Scientist: The target is a Methanomethylovorans protein containing an intracellular proteinase inhibitor BsuPI domain, and the binder is an 89-residue helical minibinder.

Target sequence: MKILSYVLMYSLLLLSIFNTGCTDIIDGESSNQNLENTPELNLTIVPEKTDLEEGETSYIHLTLTNIGNYSLNVWKMEPQISYDISFRSLADNSSANYICPVISRPALTNEFVAELKTGESLNSTFNSNCWVLNPGEYMLSAVYHTAGGERISKPYWRGEVRSNEVLIEVQDTKNNITTPSLIDPPQMRS

Starting binder: PRLSDEQERLVQALKDTYRSPLRPPEENAARAARILARYVFRRRGEISPEVAAEMVEEVEEVMSPRDREVFRRAFAEEMEESERRWRAQ

Backbone model:
């Protein structure tokens, strides 16, 4: 379909929306989507770098915060125990392979439980080097959970918290000969 | 048109990319545009132009008018580049 490609059609569609002159003036706010259900914990993931060359790694910061009105007993932040990390490829929706040792899960005891007061946070920092990130785009996210604590006698918060999602770009080092396409208009590259 | 849960999460992540303090906002707008364009191009038989336009509009909501112009130009340019790469394989 050389005459009417999806690329041209998408471009024309965007231009016609811009050129309609139709002003949807009022209330650009998407709306108040959250119901009155108040979450107790928030999980935030922040990589130090979001634009990587192939083979380059980034430190990643994970923060669990008590955003509720009461102190909570929570699990300490431990990889593969209380949280899991995902780099999901936007190309095919697959998860990047994890290549570091899988830990043997110990029997958790009350020592794994910590009090988290309102407004306090627990932090974990790790490196992206445990995941194979081929060139492409990925959605980075984390899940914190308190599953599998049968030997913990202390009461603790039970559930699952998903983090925000962060886009990570991994550049092909061969195609990074000169990166004029980041600043200059696209050039023919056949 | 209704976005899927995956598409809604991508839109939110692109808004957050634009808001990042790591780069000037016009550079963030161009990055967000290129990512969205590649996503849409890879799914060109699955995502209708109307759905793609809705995603563009939602991401643009958080941008200044100047940065929207940068975003739209970068999106269109990346769609063209994606087609050129696909045809050259």
């Amino acid at each position: 379909m050389k005459i009417l490609s999806y690329v041209l059609m998408y471009s024309l569609l965007l231009l016609s929306i811009f050129n309609t002159g139709c002003t949807d003036i009022i209330d650009g706010e998407s709306s108040n989507q959250n119901l009155e259900n108040t979450p107790e914990l928030n999980l935030t993931i922040v990589p130090e770098k979001t634009d990587l060359e192939e083979g380059e790694t980034s430190y990643i910061h994970l923060t669990l915060t008590n955003i509720g009105n009461y102190s909570l007993n929570v699990w300490k932040m431990e990889p593969q125990i209380s949280y899991d990390i995902s780099f999901r490829s936007l190309a095919d929706n697959s998860s990047a392979n994890y290549i570091c040792p899988v830990i043997s899960r110990p029997a958790l005891t009350n020592e794994f439980v910590a009090e988290l007061k309102t407004g306090e946070s627990l932090n974990s920092t790790f490196n992206s080097n445990c995941w194979v990130l081929n060139p492409g785009e990925y959605m980075l996210s984390a899940v914190y959970h308190t599953a599998g604590g049968e030997r913990i006698s202390k009461p603790y918060w039970r559930g699952e918290v998903r983090s925000n999602e962060v886009l990570i770009e991994v550049q092909d080092t061969k195609n990074n000969i000169t990166t004029p396409s980041l600043i200059d208009p696209p050039q023919m590259r056949s | 048109p209704r976005l899927s849960d995956e598409q809604e999460r991508l839109v939110q992540a692109l808004k957050d990319t634009y808001r990042s303090p790591l780069r000037p906002p016009e550079e963030n707008a161009a990055r967000a545009a290129r990512i969205l364009a590649r996503y849409v191009f890879r799914r060109r038989g699955e995502i209708s132009p109307e759905v793609a336009a809705e995603m563009v509009e939602e991401v643009e909501e958080v941008m200044s008018p100047r940065d929207r112009e940068v975003f739209r130009r970068a999106f269109a340019e990346e769609m063209e580049e994606s087609e050129r790469r696909w045809r050259a394989q």

Where does the binder sit?

Colleague: It spans two surfaces. One is a hydrophobic helix near the target's N-terminus, bearing V7, Y10, L13 and L14. The other is a set of strands where the target's M139 and L167 lie near the acidic D51, E137 and E169. All structures and binding effects here are computed estimates, untested by experiment. Each variant is compared with the parent, the best design so far.

Scientist: What happens to predicted affinity when L14H and E83Q go into the binder?

Colleague: It holds steady, so the parent stays. In the binder's first helix, H14 touches the target's L167 just as leucine does. In the fourth helix, E83 hydrogen-bonds to the target's S5 and rests against V7, whereas Q83 has no lasting contact. Those interactions appear dispensable here.

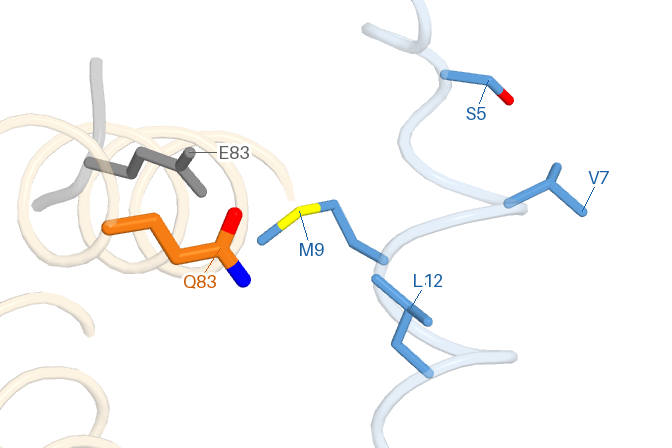
E83Q near the target's S5, V7, M9 and L12, with the old side chain gray, the new one orange and target residues blue. In every panel, a dashed line is a polar contact in that particular model; the text follows the consensus of the predictions, so the two can differ.

Scientist: Do I35M and A76V make a better binder in the predictions?

Colleague: No, it's much the same, and neither is kept. I35, in the second helix, lies against the target's E137, L167 and E169; methionine, also hydrophobic, keeps E137 and L167. In the fourth helix, A76 only grazes the target's V7 and S11, while valine reaches its L14. The binder's M79 loses V7, so gains and losses may cancel.

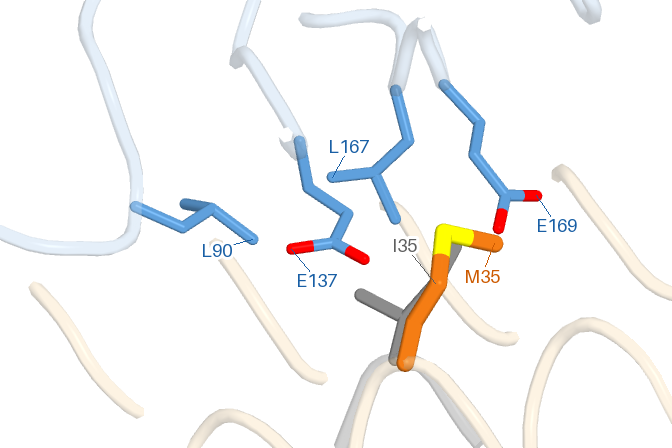
I35M with the target's L90, E137, L167 and E169.

Scientist: Is the binder expected to be stickier with L14H alone?

Colleague: No, about equally sticky, so leucine stays. Histidine again meets the target's L167, suggesting that this spot tolerates a more polar ring. The binder resettles, and E83 loses the target's S5 and V7 even without being changed, another sign that those contacts matter little.

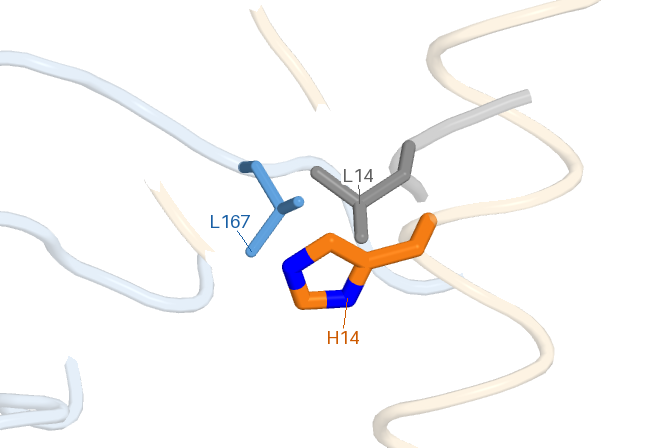
L14H beside the target's L167.

Scientist: Could E57R with E83H give a tighter modeled hold?

Colleague: No, a looser one, and both are dropped. E57, in the third helix, leans on the target's I17, but neither R57 nor H83 finds a steady partner. The binder also moves, and its V40, I47 and P49 all lose the target's Y10. Uncovering that aromatic ring may be the cost, though neither change can be singled out.

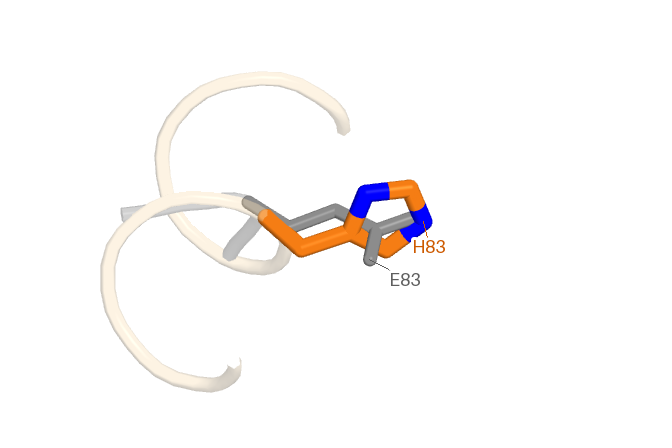
E83H, with the old binder overlaid on the new pose and no target residue close enough to draw.

Scientist: Is complex formation predicted to be favored or disfavored by A13N?

Colleague: Strongly disfavored, so alanine stays. A13, in the first helix, nestles against the target's M139 and L167. With asparagine, no reliable binding arrangement emerges, so its contacts are unknown. A larger, polar amide probably fits badly where a methyl group meets hydrophobic side chains.

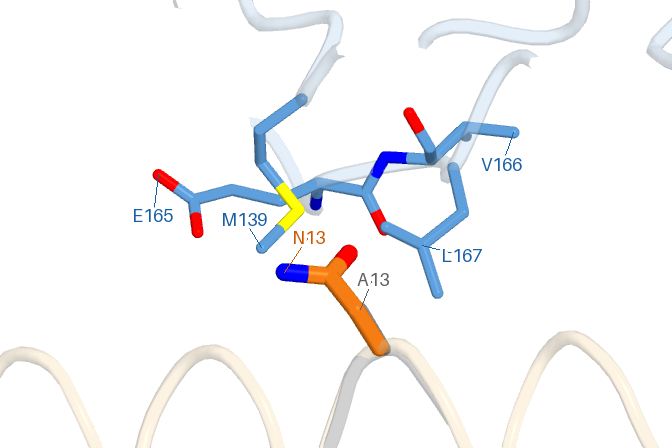
A13N laid onto the earlier design's pose, with the target's M139, E165, V166 and L167.

Scientist: Is a variant with E60L and R66E expected to keep, gain or lose binding?

Colleague: It is likely to gain binding, and it becomes the parent. Position 60 is in the third helix and 66 in the fourth, and neither touches the target consistently before or after. The contacts don't explain the gain. An effect on the binder's own fold is possible, but the credit belongs to the pair.

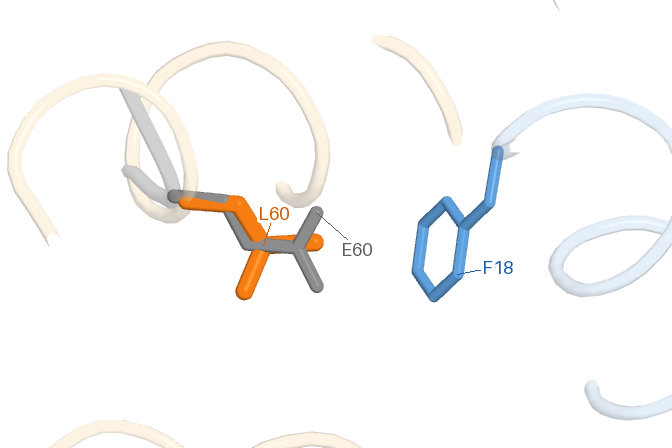
E60L near the target's F18, with the old binder overlaid on the new pose.

Scientist: How does computed affinity respond to L10F?

Colleague: It falls, so leucine stays. L10, in the first helix, sits against the target's M139 and L167. Phenylalanine keeps both and adds L90, while the binder's E57 gains a hydrogen bond to the target's T20. More contact need not mean a better fit: the rigid ring may be too bulky for this patch.

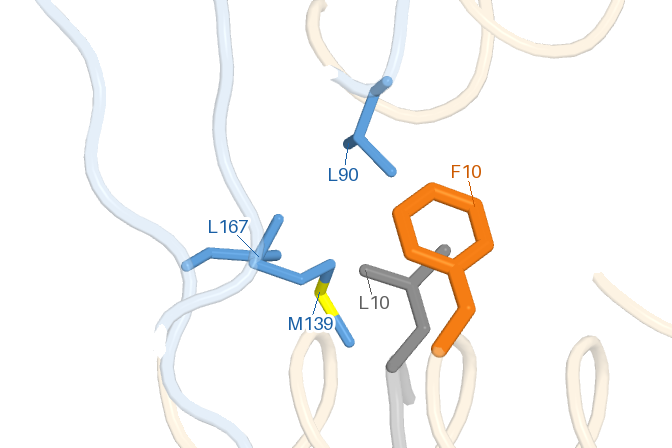
L10F among the target's L90, M139 and L167.

Scientist: Does P24T make this a better binder, as modeled?

Colleague: Yes, it does, and it joins E60L and R66E in the parent. Position 24 lies in the loop between the first two helices, and neither proline nor threonine engages the target. The binder settles differently, however, and its E6 forms a salt bridge with the target's R88. Releasing proline's backbone constraint may allow that adjustment.

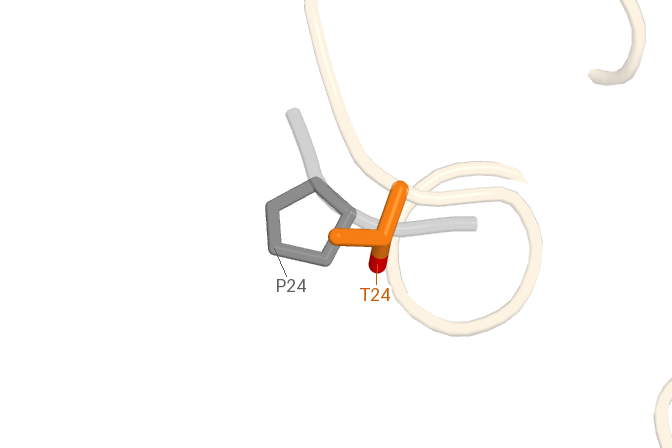
P24T, with no target residue near enough to be shown.

Scientist: Would E27A make it stickier in the predictions?

Colleague: No, less sticky, so glutamate stays. Neither residue at this second-helix position has a stable target contact. The binder's placement changes, but the contacts offer no explanation. E27 might help support the binder's own shape.

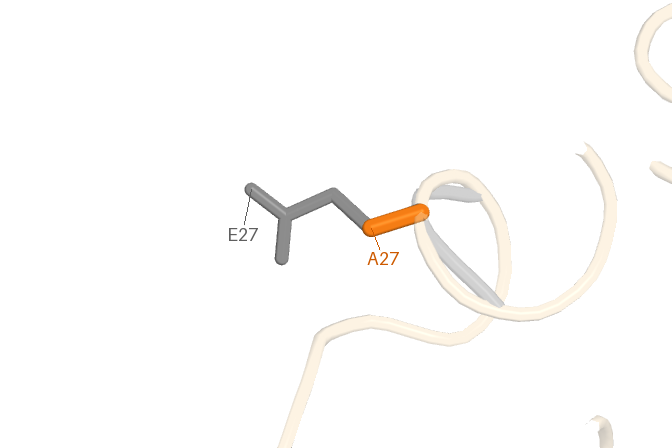
E27A, with the old binder overlaid on the new pose and no target residue in drawing range.

Scientist: Could R42H tighten the predicted hold?

Colleague: No, it loosens it, and arginine stays. R42, in the second helix, touches the target's A91 and forms a salt bridge with E137. Histidine keeps A91 but, being shorter and mostly uncharged, loses the bridge. The binder's E6 also parts from the target's R88. This acidic edge seems to suit a long, positive side chain.

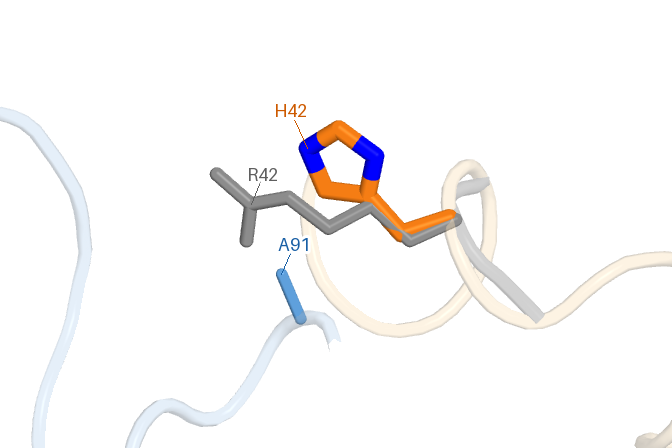
R42H beside the target's A91, with the old binder overlaid on the new pose.

Scientist: Do A30R and A76R favor or disfavor the modeled complex?

Colleague: Neither; formation is about unaffected, and the parent stands. Position 30, in the second helix, stays clear of the target. R76 rests on the target's S11, which alanine only brushes. The binder's E6 gains a hydrogen bond to the target's N93, and its R34 a salt bridge to E169, without evident benefit.

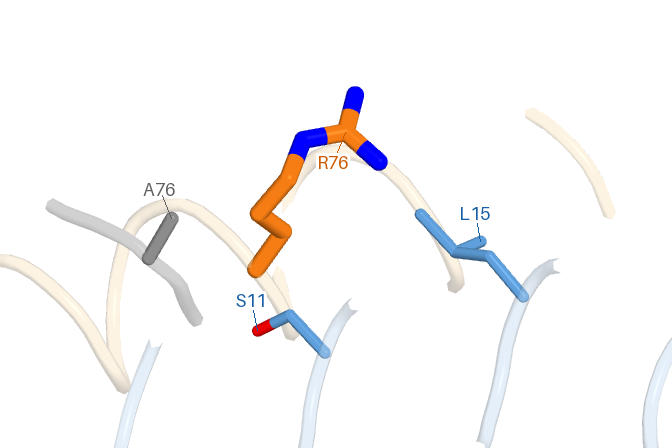
A76R with the target's S11 and L15.

Scientist: Should A30R by itself keep, gain or lose binding?

Colleague: It is likely to keep it, and is not carried forward. Like alanine, the arginine has no steady partner on the target. The bond from the binder's E6 to the target's N93 appears again, so it doesn't require R76, and again it brings no clear advantage.

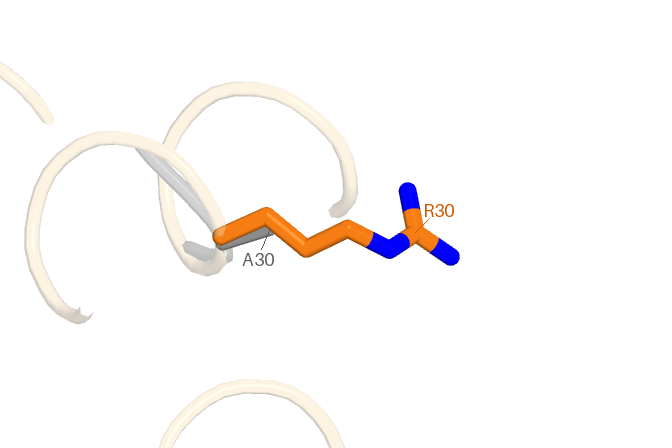
A30R, with no target residue close enough to draw.

Scientist: What happens to predicted affinity with I35E and R44V?

Colleague: It falls sharply, and both are dropped. The binder adopts a different pose. V44, in the second helix, still meets the target's Y6 as arginine does, but E35 loses isoleucine's contacts with E137 and L167. A negative charge beside a leucine and the target's glutamates is the likelier culprit, consistent with methionine being tolerated there, though neither change is tested alone.

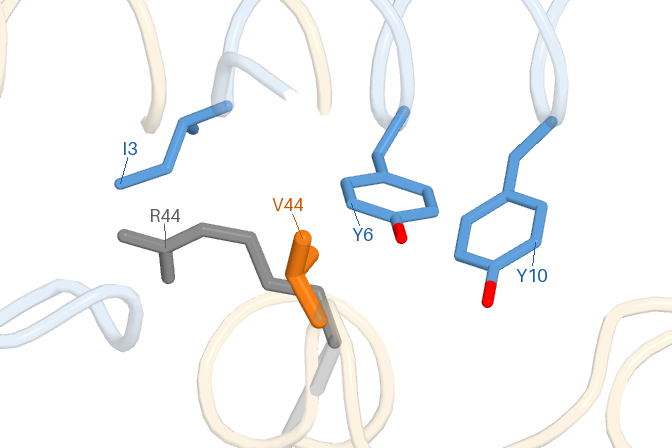
R44V with the target's I3, Y6 and Y10, and the old binder overlaid on the new pose.

Scientist: Are E54R and S82A predicted to make a better binder?

Colleague: No, it's about the same, so the parent stays. E54, in the third helix, has no regular partner, while R54 forms a salt bridge with the target's D27. Position 82, in the fourth helix, makes no lasting contact either way. The binder's R72 picks up the target's F18, but the bridge from E6 to R88 disappears, perhaps an even trade.

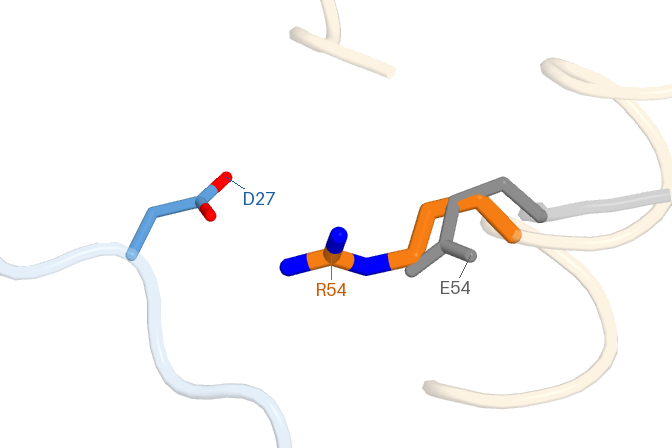
E54R with the target's D27.

Scientist: Does S64P make the modeled binder stickier?

Colleague: No, about equally sticky, and serine stays. Position 64 is in the loop between the third and fourth helices, where neither residue holds on to the target. The binder shifts, but the loop seems to accept proline's rigidity.

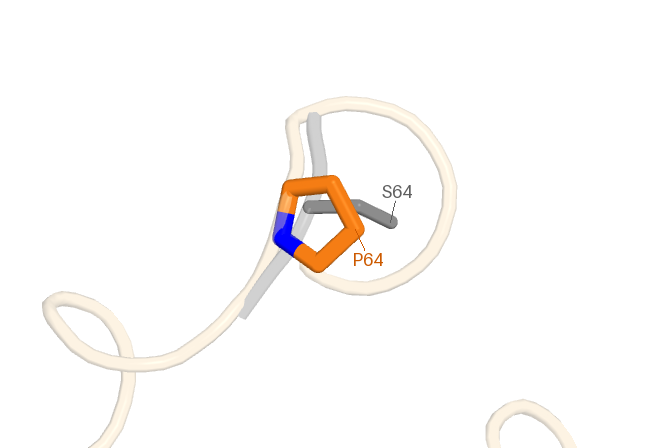
S64P, with the old binder overlaid on the new pose and no target residue near enough to show.

Scientist: Could E27A together with E54R give a tighter predicted hold?

Colleague: No, a looser one, so neither is kept. Neither position has a steady target contact before or after, and R54's bridge to the target's D27 is absent this time. The result resembles E27A alone, which points to that change, although the contacts don't reveal why.

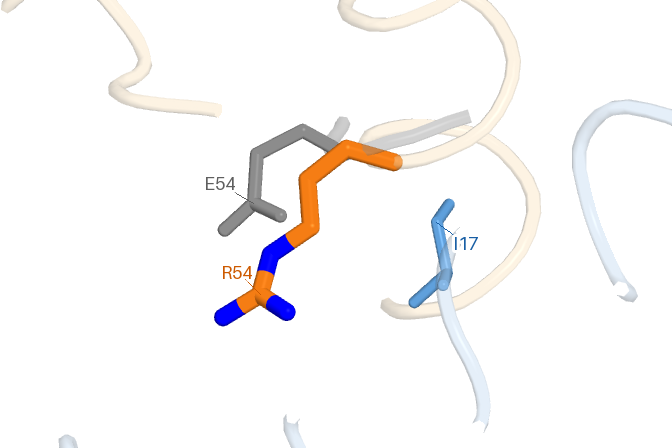
E54R with the target's I17.

Scientist: Which design comes out best overall?

Colleague: The one carrying P24T, E60L and R66E. It is predicted to bind far better than the start, with a confidently modeled interface, although none of the changed residues steadily touches the target.

Final binder: PRLSDEQERLVQALKDTYRSPLRTPEENAARAARILARYVFRRRGEISPEVAAEMVEEVLEVMSPEDREVFRRAFAEEMEESERRWRAQ

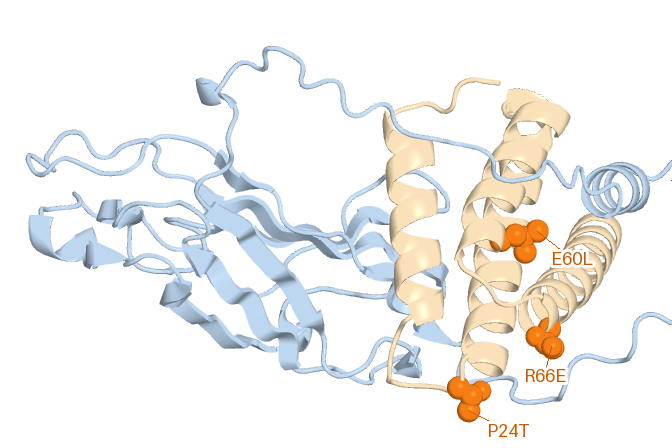
The whole final complex, with the target pale blue, the binder pale orange and side chains that differ from the start as orange spheres.

Scientist: So what does this target want from a binder?

Colleague: The predictions favor a close hydrophobic fit against the target's M139 and L167: leucine at binder position 10, a small alanine at 13 and a nonpolar residue at 35, with 14 tolerating histidine. Around that patch they favor arginines, with R31, R38 and R42 pairing with the target's acidic D51, E137 and E169, and R9 with E165. On the target's helix, the binder's V40, I47, P49, A52 and M79 gather around Y10, while A53 and V56 cover L13 and L14.

Away from direct contact, the predictions favor threonine at 24, glutamate at 27, and L60 together with E66. They argue against an aromatic ring at 10, a larger polar residue at 13, losing the arginine at 42 and, less certainly, an acid at 35 or uncovering the target's Y10. Extra contacts at the rim do not by themselves improve predicted binding.